User: The target is an alpha/beta family hydrolase from Gammaproteobacteria.

Target sequence: MAELLKAAVSAKARMLLCHGAGAPVQSEFCQQLASHLAAQGIDVWGFNFAYMQQCLAGQRRPPPKMPVLIAQLQEELFGMATDLPLILAGKSMGARVVTMLCAGIAGEVPAAVKAVCCYGYPFHPPKKDSWRTGHFDTLRRPVLVMQGERDPFGTAAELCSLSWPEVEVNWLRSADHDFKPLKSSGLTQQQLLQQAAERTGRFIDDVILET

Starting minibinder: SSISDFGLTSDELYAIEMMAEIVEDKDIKSKDDAIASFREIRGDEATDKMIANLVEMFSDYFE

Every structure and binding effect here comes from computation, with nothing measured.

Does changing the binder's serine 30 to threonine retain, exceed or fall short of the starting design's binding?

Advisor: It is predicted to exceed it and becomes the baseline. Neither side chain steadily touches the target, so direct contacts don't explain the gain, though binder Asp60 gains a salt bridge with target Arg61.

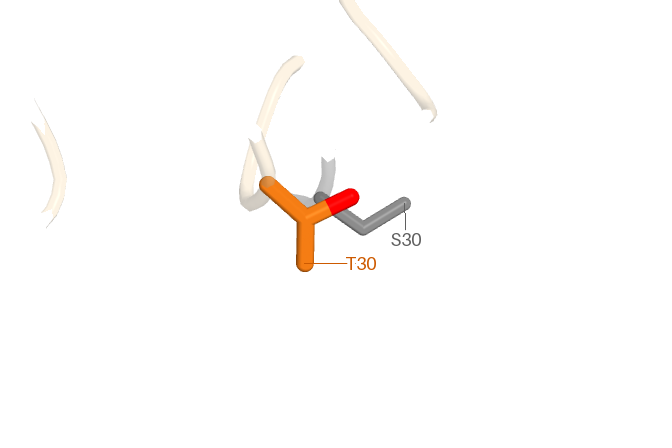
Serine 30 to threonine, with no target residue near enough to draw; close-ups show old side chains gray, new ones orange and target residues blue. Here and below, any dashes link polar atoms that lie close in one sampled model; the discussion ignores those that don't recur across predictions.

User: Is the effect of glutamate 17 to lysine, with tyrosine 61 to arginine, positive, negative or null?

Advisor: Strongly negative in the prediction, with no reliable placement of the binder. Glu17 hydrogen-bonds to target Ser92 and the backbone of Ala21 and Met93, while Tyr61 rests on target Pro62. Lysine cannot accept hydrogen bonds as glutamate does, but either change could be responsible.

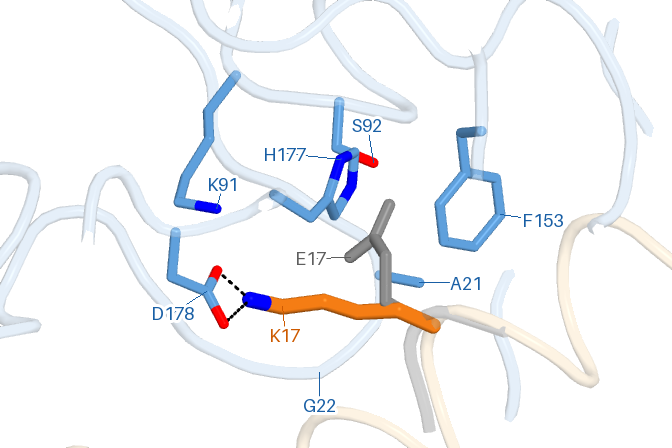
Glutamate 17 to lysine, near target Ala21, Ser92 and His177.

User: What do glutamate 17 to tyrosine and tyrosine 61 to leucine do to the complex?

Advisor: They are predicted to weaken it greatly, again leaving the pose uncertain. A bulky ring probably cannot replace the carboxylate's hydrogen bonds, although Leu61 may share the blame.

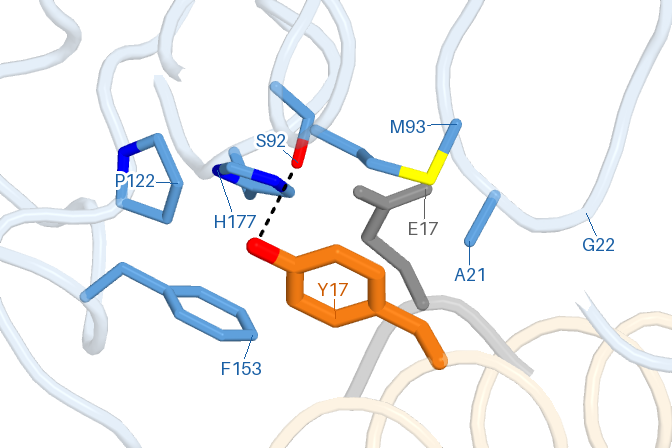
Glutamate 17 to tyrosine, near target Ser92, Met93 and Phe153.

User: What is your estimate for asparagine 53 to tryptophan with tyrosine 61 to alanine?

Advisor: Much weaker binding, by this estimate. Trp53 only grazes target Arg60, as asparagine does. Ala61 loses target Pro62, and binder Met57 loses Arg61 and Pro62. Removing the ring plausibly loosens this patch, though neither change is isolated.

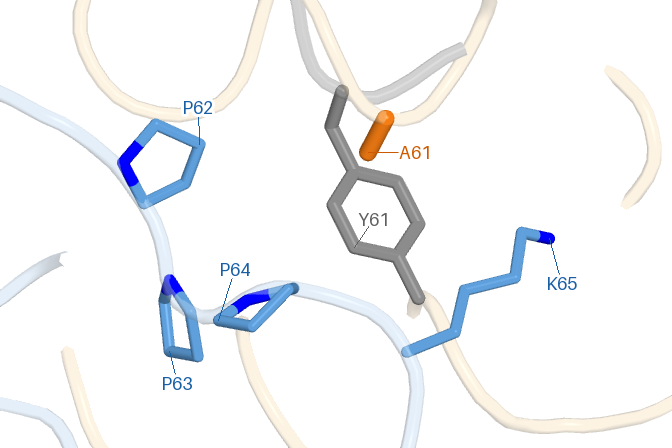
Tyrosine 61 to alanine, beside target Pro62 through Lys65.

User: How does glutamate 24 to serine compare with the baseline?

Advisor: Its predicted binding falls short. Ser24 hydrogen-bonds to target Arg96 and Arg132, which glutamate only brushes, but the binder's Asp5, Met57 and Asp60 lose contacts. Giving up negative charge near the arginines may also cost something.

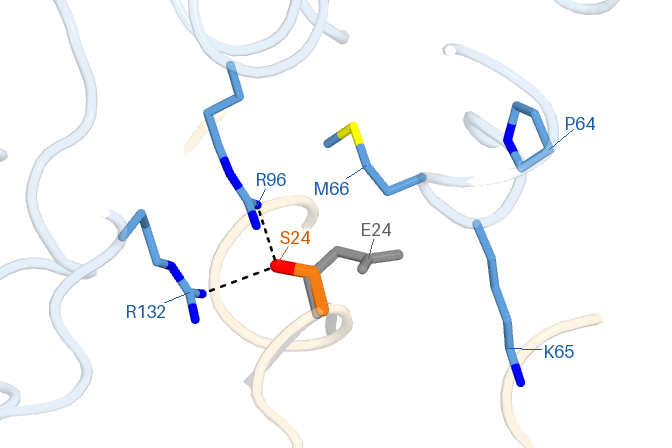
Glutamate 24 to serine, near target Met66, Arg96 and Arg132.

User: Is the effect of alanine 20 to histidine, with serine 37 to isoleucine, positive, negative or null?

Advisor: The computed effect is strongly negative. His20 presses against target Ala21, Pro63 and Met93, and Ile37 against Lys128, where the smaller originals hardly touch. Binder Ile41 loses its backbone hydrogen bond to target Lys127, among other losses, so the added bulk may disturb the fit.

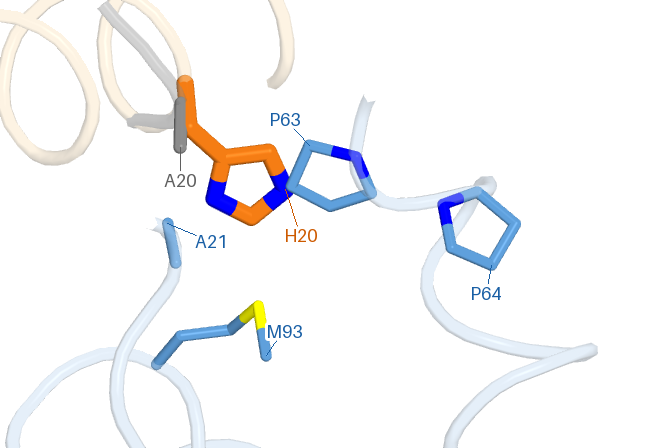
Alanine 20 to histidine, among target Ala21, Pro63 and Met93.

User: What does tyrosine 61 to tryptophan do to the strength of the complex?

Advisor: Nothing notable in the prediction, so the baseline stays. The larger ring extends from target Pro62 to Pro64 and Lys65, and the residue hydrogen-bonds to Pro63's backbone. Contacts lost by binder Asp5 and Met57 may offset that.

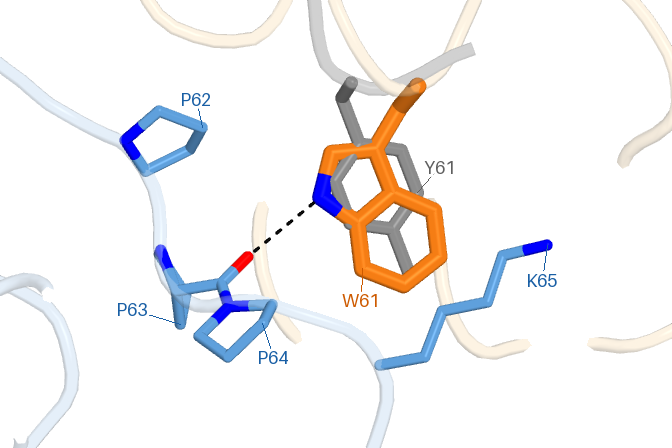
Tyrosine 61 to tryptophan, beside target Pro62 through Lys65.

User: Would you expect methionine 18 to valine, with tyrosine 61 to tryptophan, to strengthen, weaken or preserve binding?

Advisor: Strengthen it, by this estimate, and both changes join the baseline. Met18 lies on target Pro126, whereas the compact, branched Val18 meets Phe153. Trp61 repeats its broader contacts. Since tryptophan alone is about neutral, the gain appears to need valine, by itself or in combination.

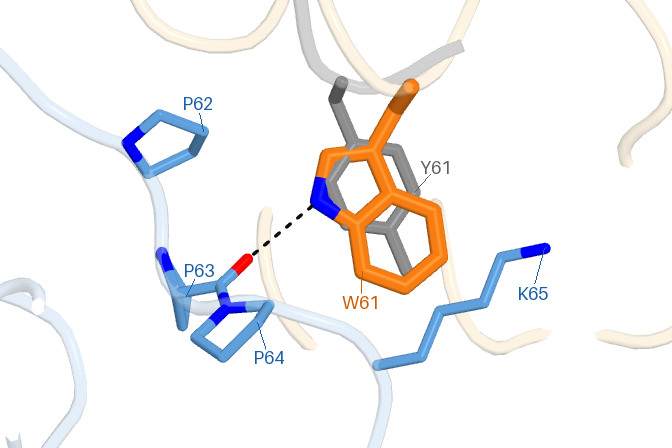
Tyrosine 61 to tryptophan in the paired variant, beside target Pro62 through Lys65.

User: Does tyrosine 14 to phenylalanine retain, exceed or fall short of the baseline's binding?

Advisor: It is predicted to retain it, and Tyr14 stays. Both rings sit against target Phe153 and His177, and phenylalanine also reaches Pro152. The hydroxyl seems dispensable.

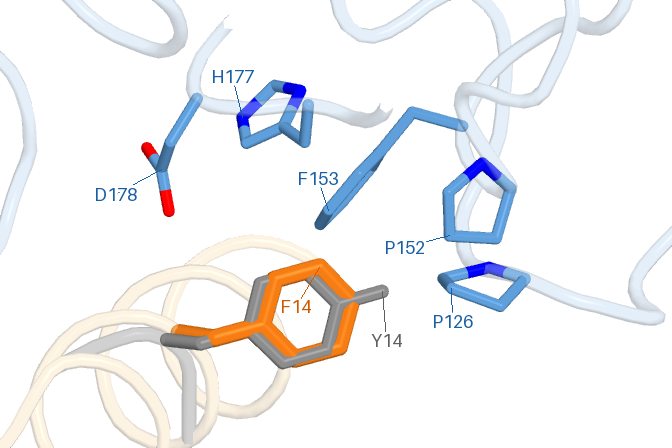
Tyrosine 14 to phenylalanine, near target Pro152, Phe153 and His177.

User: Which way do glutamate 24 to serine and methionine 57 to tryptophan move affinity?

Advisor: Downward, as modelled. Ser24 trades a hydrogen bond to target Met66's backbone for one to Arg132. Trp57 keeps methionine's contacts with target Arg61 and Pro62, adding Arg60 and a hydrogen bond to Arg61's backbone. Serine alone is unfavorable on the earlier baseline, so tryptophan need not be the cause.

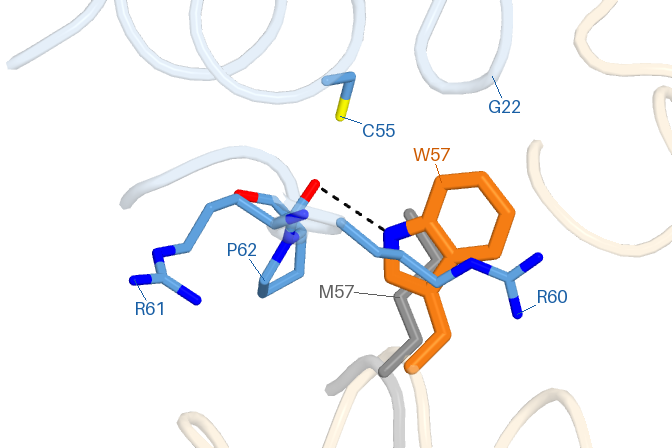
Methionine 57 to tryptophan, near target Arg60, Arg61 and Pro62.

User: What do alanine 20 to valine and aspartate 25 to tyrosine do to the complex?

Advisor: They are expected to weaken it greatly. Val20, like histidine, pushes up against target Ala21, Pro63 and Met93. Tyr25 lies on target Lys128 and Ser130 but gives up aspartate's hydrogen bond to Ser130. Crowding, the lost polar contact or both could matter.

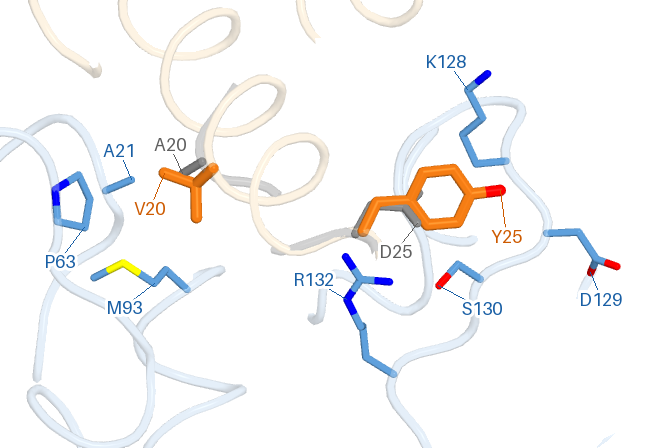
Alanine 20 to valine and aspartate 25 to tyrosine, near target Ala21, Met93, Lys128 and Ser130.

User: What is your estimate for phenylalanine 58 to arginine?

Advisor: Much weaker binding, by this estimate. Phe58 covers target Pro62 and Pro63. Arginine keeps Pro62 and hydrogen-bonds to Arg61's backbone but loses Pro63, while binder Met57 and Trp61 each lose a proline contact. A flat, nonpolar ring probably suits these prolines better than a flexible, charged chain.

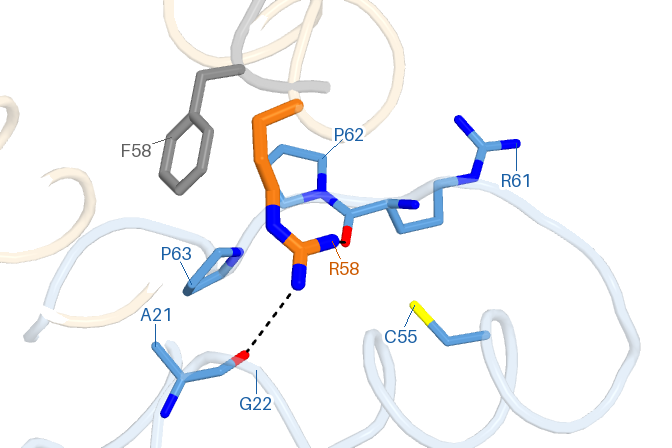
Phenylalanine 58 to arginine, near target Arg61, Pro62 and Pro63.

User: How does glutamate 24 to proline, with asparagine 53 to lysine, compare with the baseline?

Advisor: Its predicted binding falls far short, and the binder sits differently. Pro24 touches target Met66 and hydrogen-bonds with it backbone to backbone, while position 53 still has no lasting contact. Proline may distort the end of the first helix, though the changes are not separated.

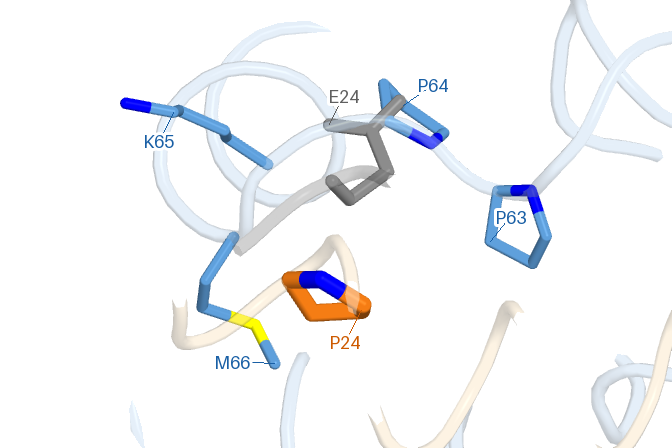
Glutamate 24 to proline, with the old binder laid onto the new pose, near target Lys65 and Met66.

User: Is the effect of isoleucine 16 to methionine, with glutamate 40 to isoleucine, positive, negative or null?

Advisor: Negative, as computed. Met16 keeps target Gly22 but loses Ala21. Ile40 keeps the backbone hydrogen bond to target Lys127 but, being uncharged, forfeits the salt bridge with Lys128. Either loss could account for the drop.

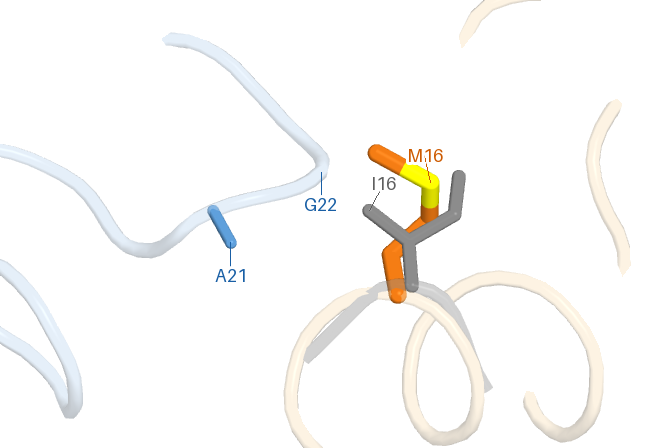
Isoleucine 16 to methionine, beside target Ala21 and Gly22.

User: What do serine 37 to threonine and glutamate 56 to proline do to the complex?

Advisor: They are predicted to weaken it. Thr37 skims target Lys128 as serine does, and position 56 stays out of steady contact. Binder Met57 loses target Pro62, perhaps because the neighboring proline disrupts the third helix.

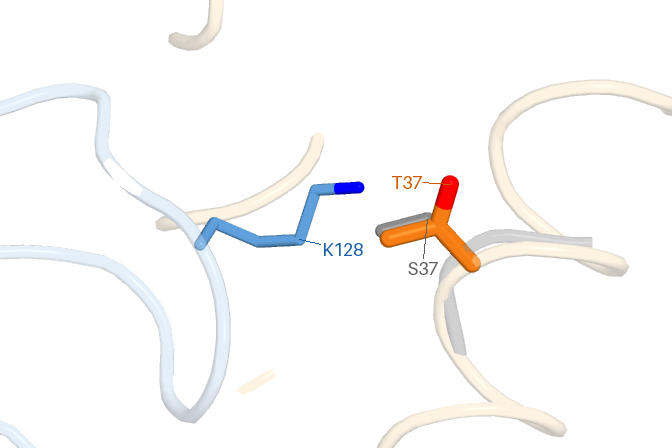
Serine 37 to threonine, near target Lys128.

User: Would you expect isoleucine 16 to leucine, with phenylalanine 58 to threonine, to strengthen, weaken or preserve binding?

Advisor: Weaken it greatly, by this estimate. Leu16 loses target Ala21, as methionine does. The short Thr58 loses target Pro62 and Pro63, and binder Met57 also loses Pro62. This fits a need for the ring at 58, though leucine may contribute.

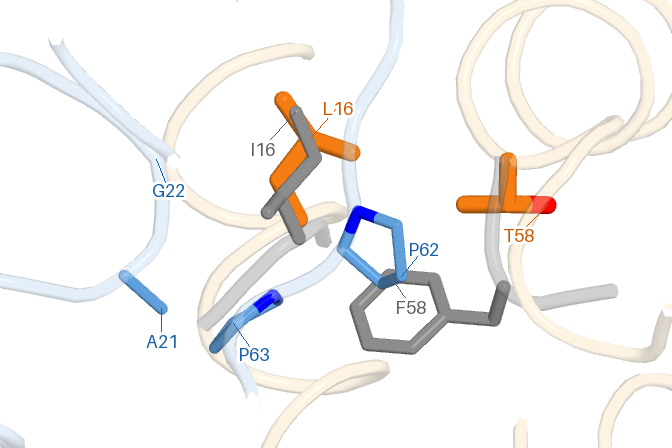
Isoleucine 16 to leucine and phenylalanine 58 to threonine, near target Ala21, Gly22, Pro62 and Pro63.

User: Which design comes out best, and what does this target want?

Advisor: The best combines serine 30 to threonine, methionine 18 to valine and tyrosine 61 to tryptophan. It is predicted to bind far better than the start, with a confidently modelled interface.

Final sequence: SSISDFGLTSDELYAIEVMAEIVEDKDIKTKDDAIASFREIRGDEATDKMIANLVEMFSDWFE

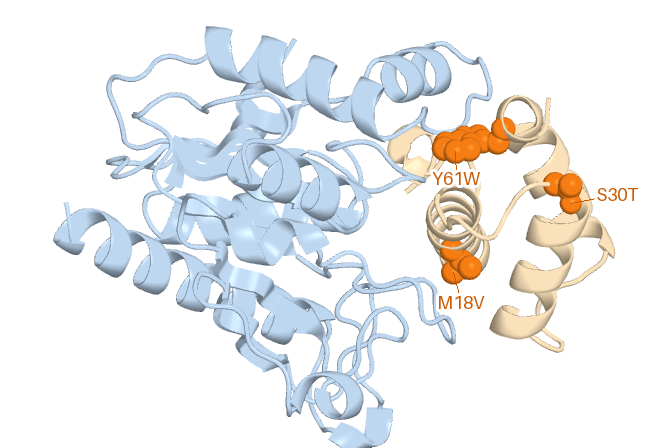
The final complex, with the target pale blue, the binder pale orange and changed side chains as orange spheres.

The predictions favor nonpolar cover for the target's Pro62 to Pro64 stretch, from binder Met57, Phe58 and an aromatic ring at 61. They also favor valine at 18 and tyrosine or phenylalanine at 14, both against target Phe153, and glutamate at 24. Paired changes suggest keeping the binder's Ile16, a small Ala20 and its acids: Glu17 for target Ser92, Asp25 for Ser130 and Glu40 for Lys128.

Binder Glu21 forms salt bridges with target Arg96 and Arg132, and binder Phe6 nestles against Pro24, Met52, Cys55 and Leu56, though no variant tests either.

The predictions argue against losing the ring at 58 and, less directly, against replacing Glu17, enlarging Ala20 or putting proline in the helices. Extra contacts at a changed residue often bring no predicted gain, so the fit of the whole interface is the better guide.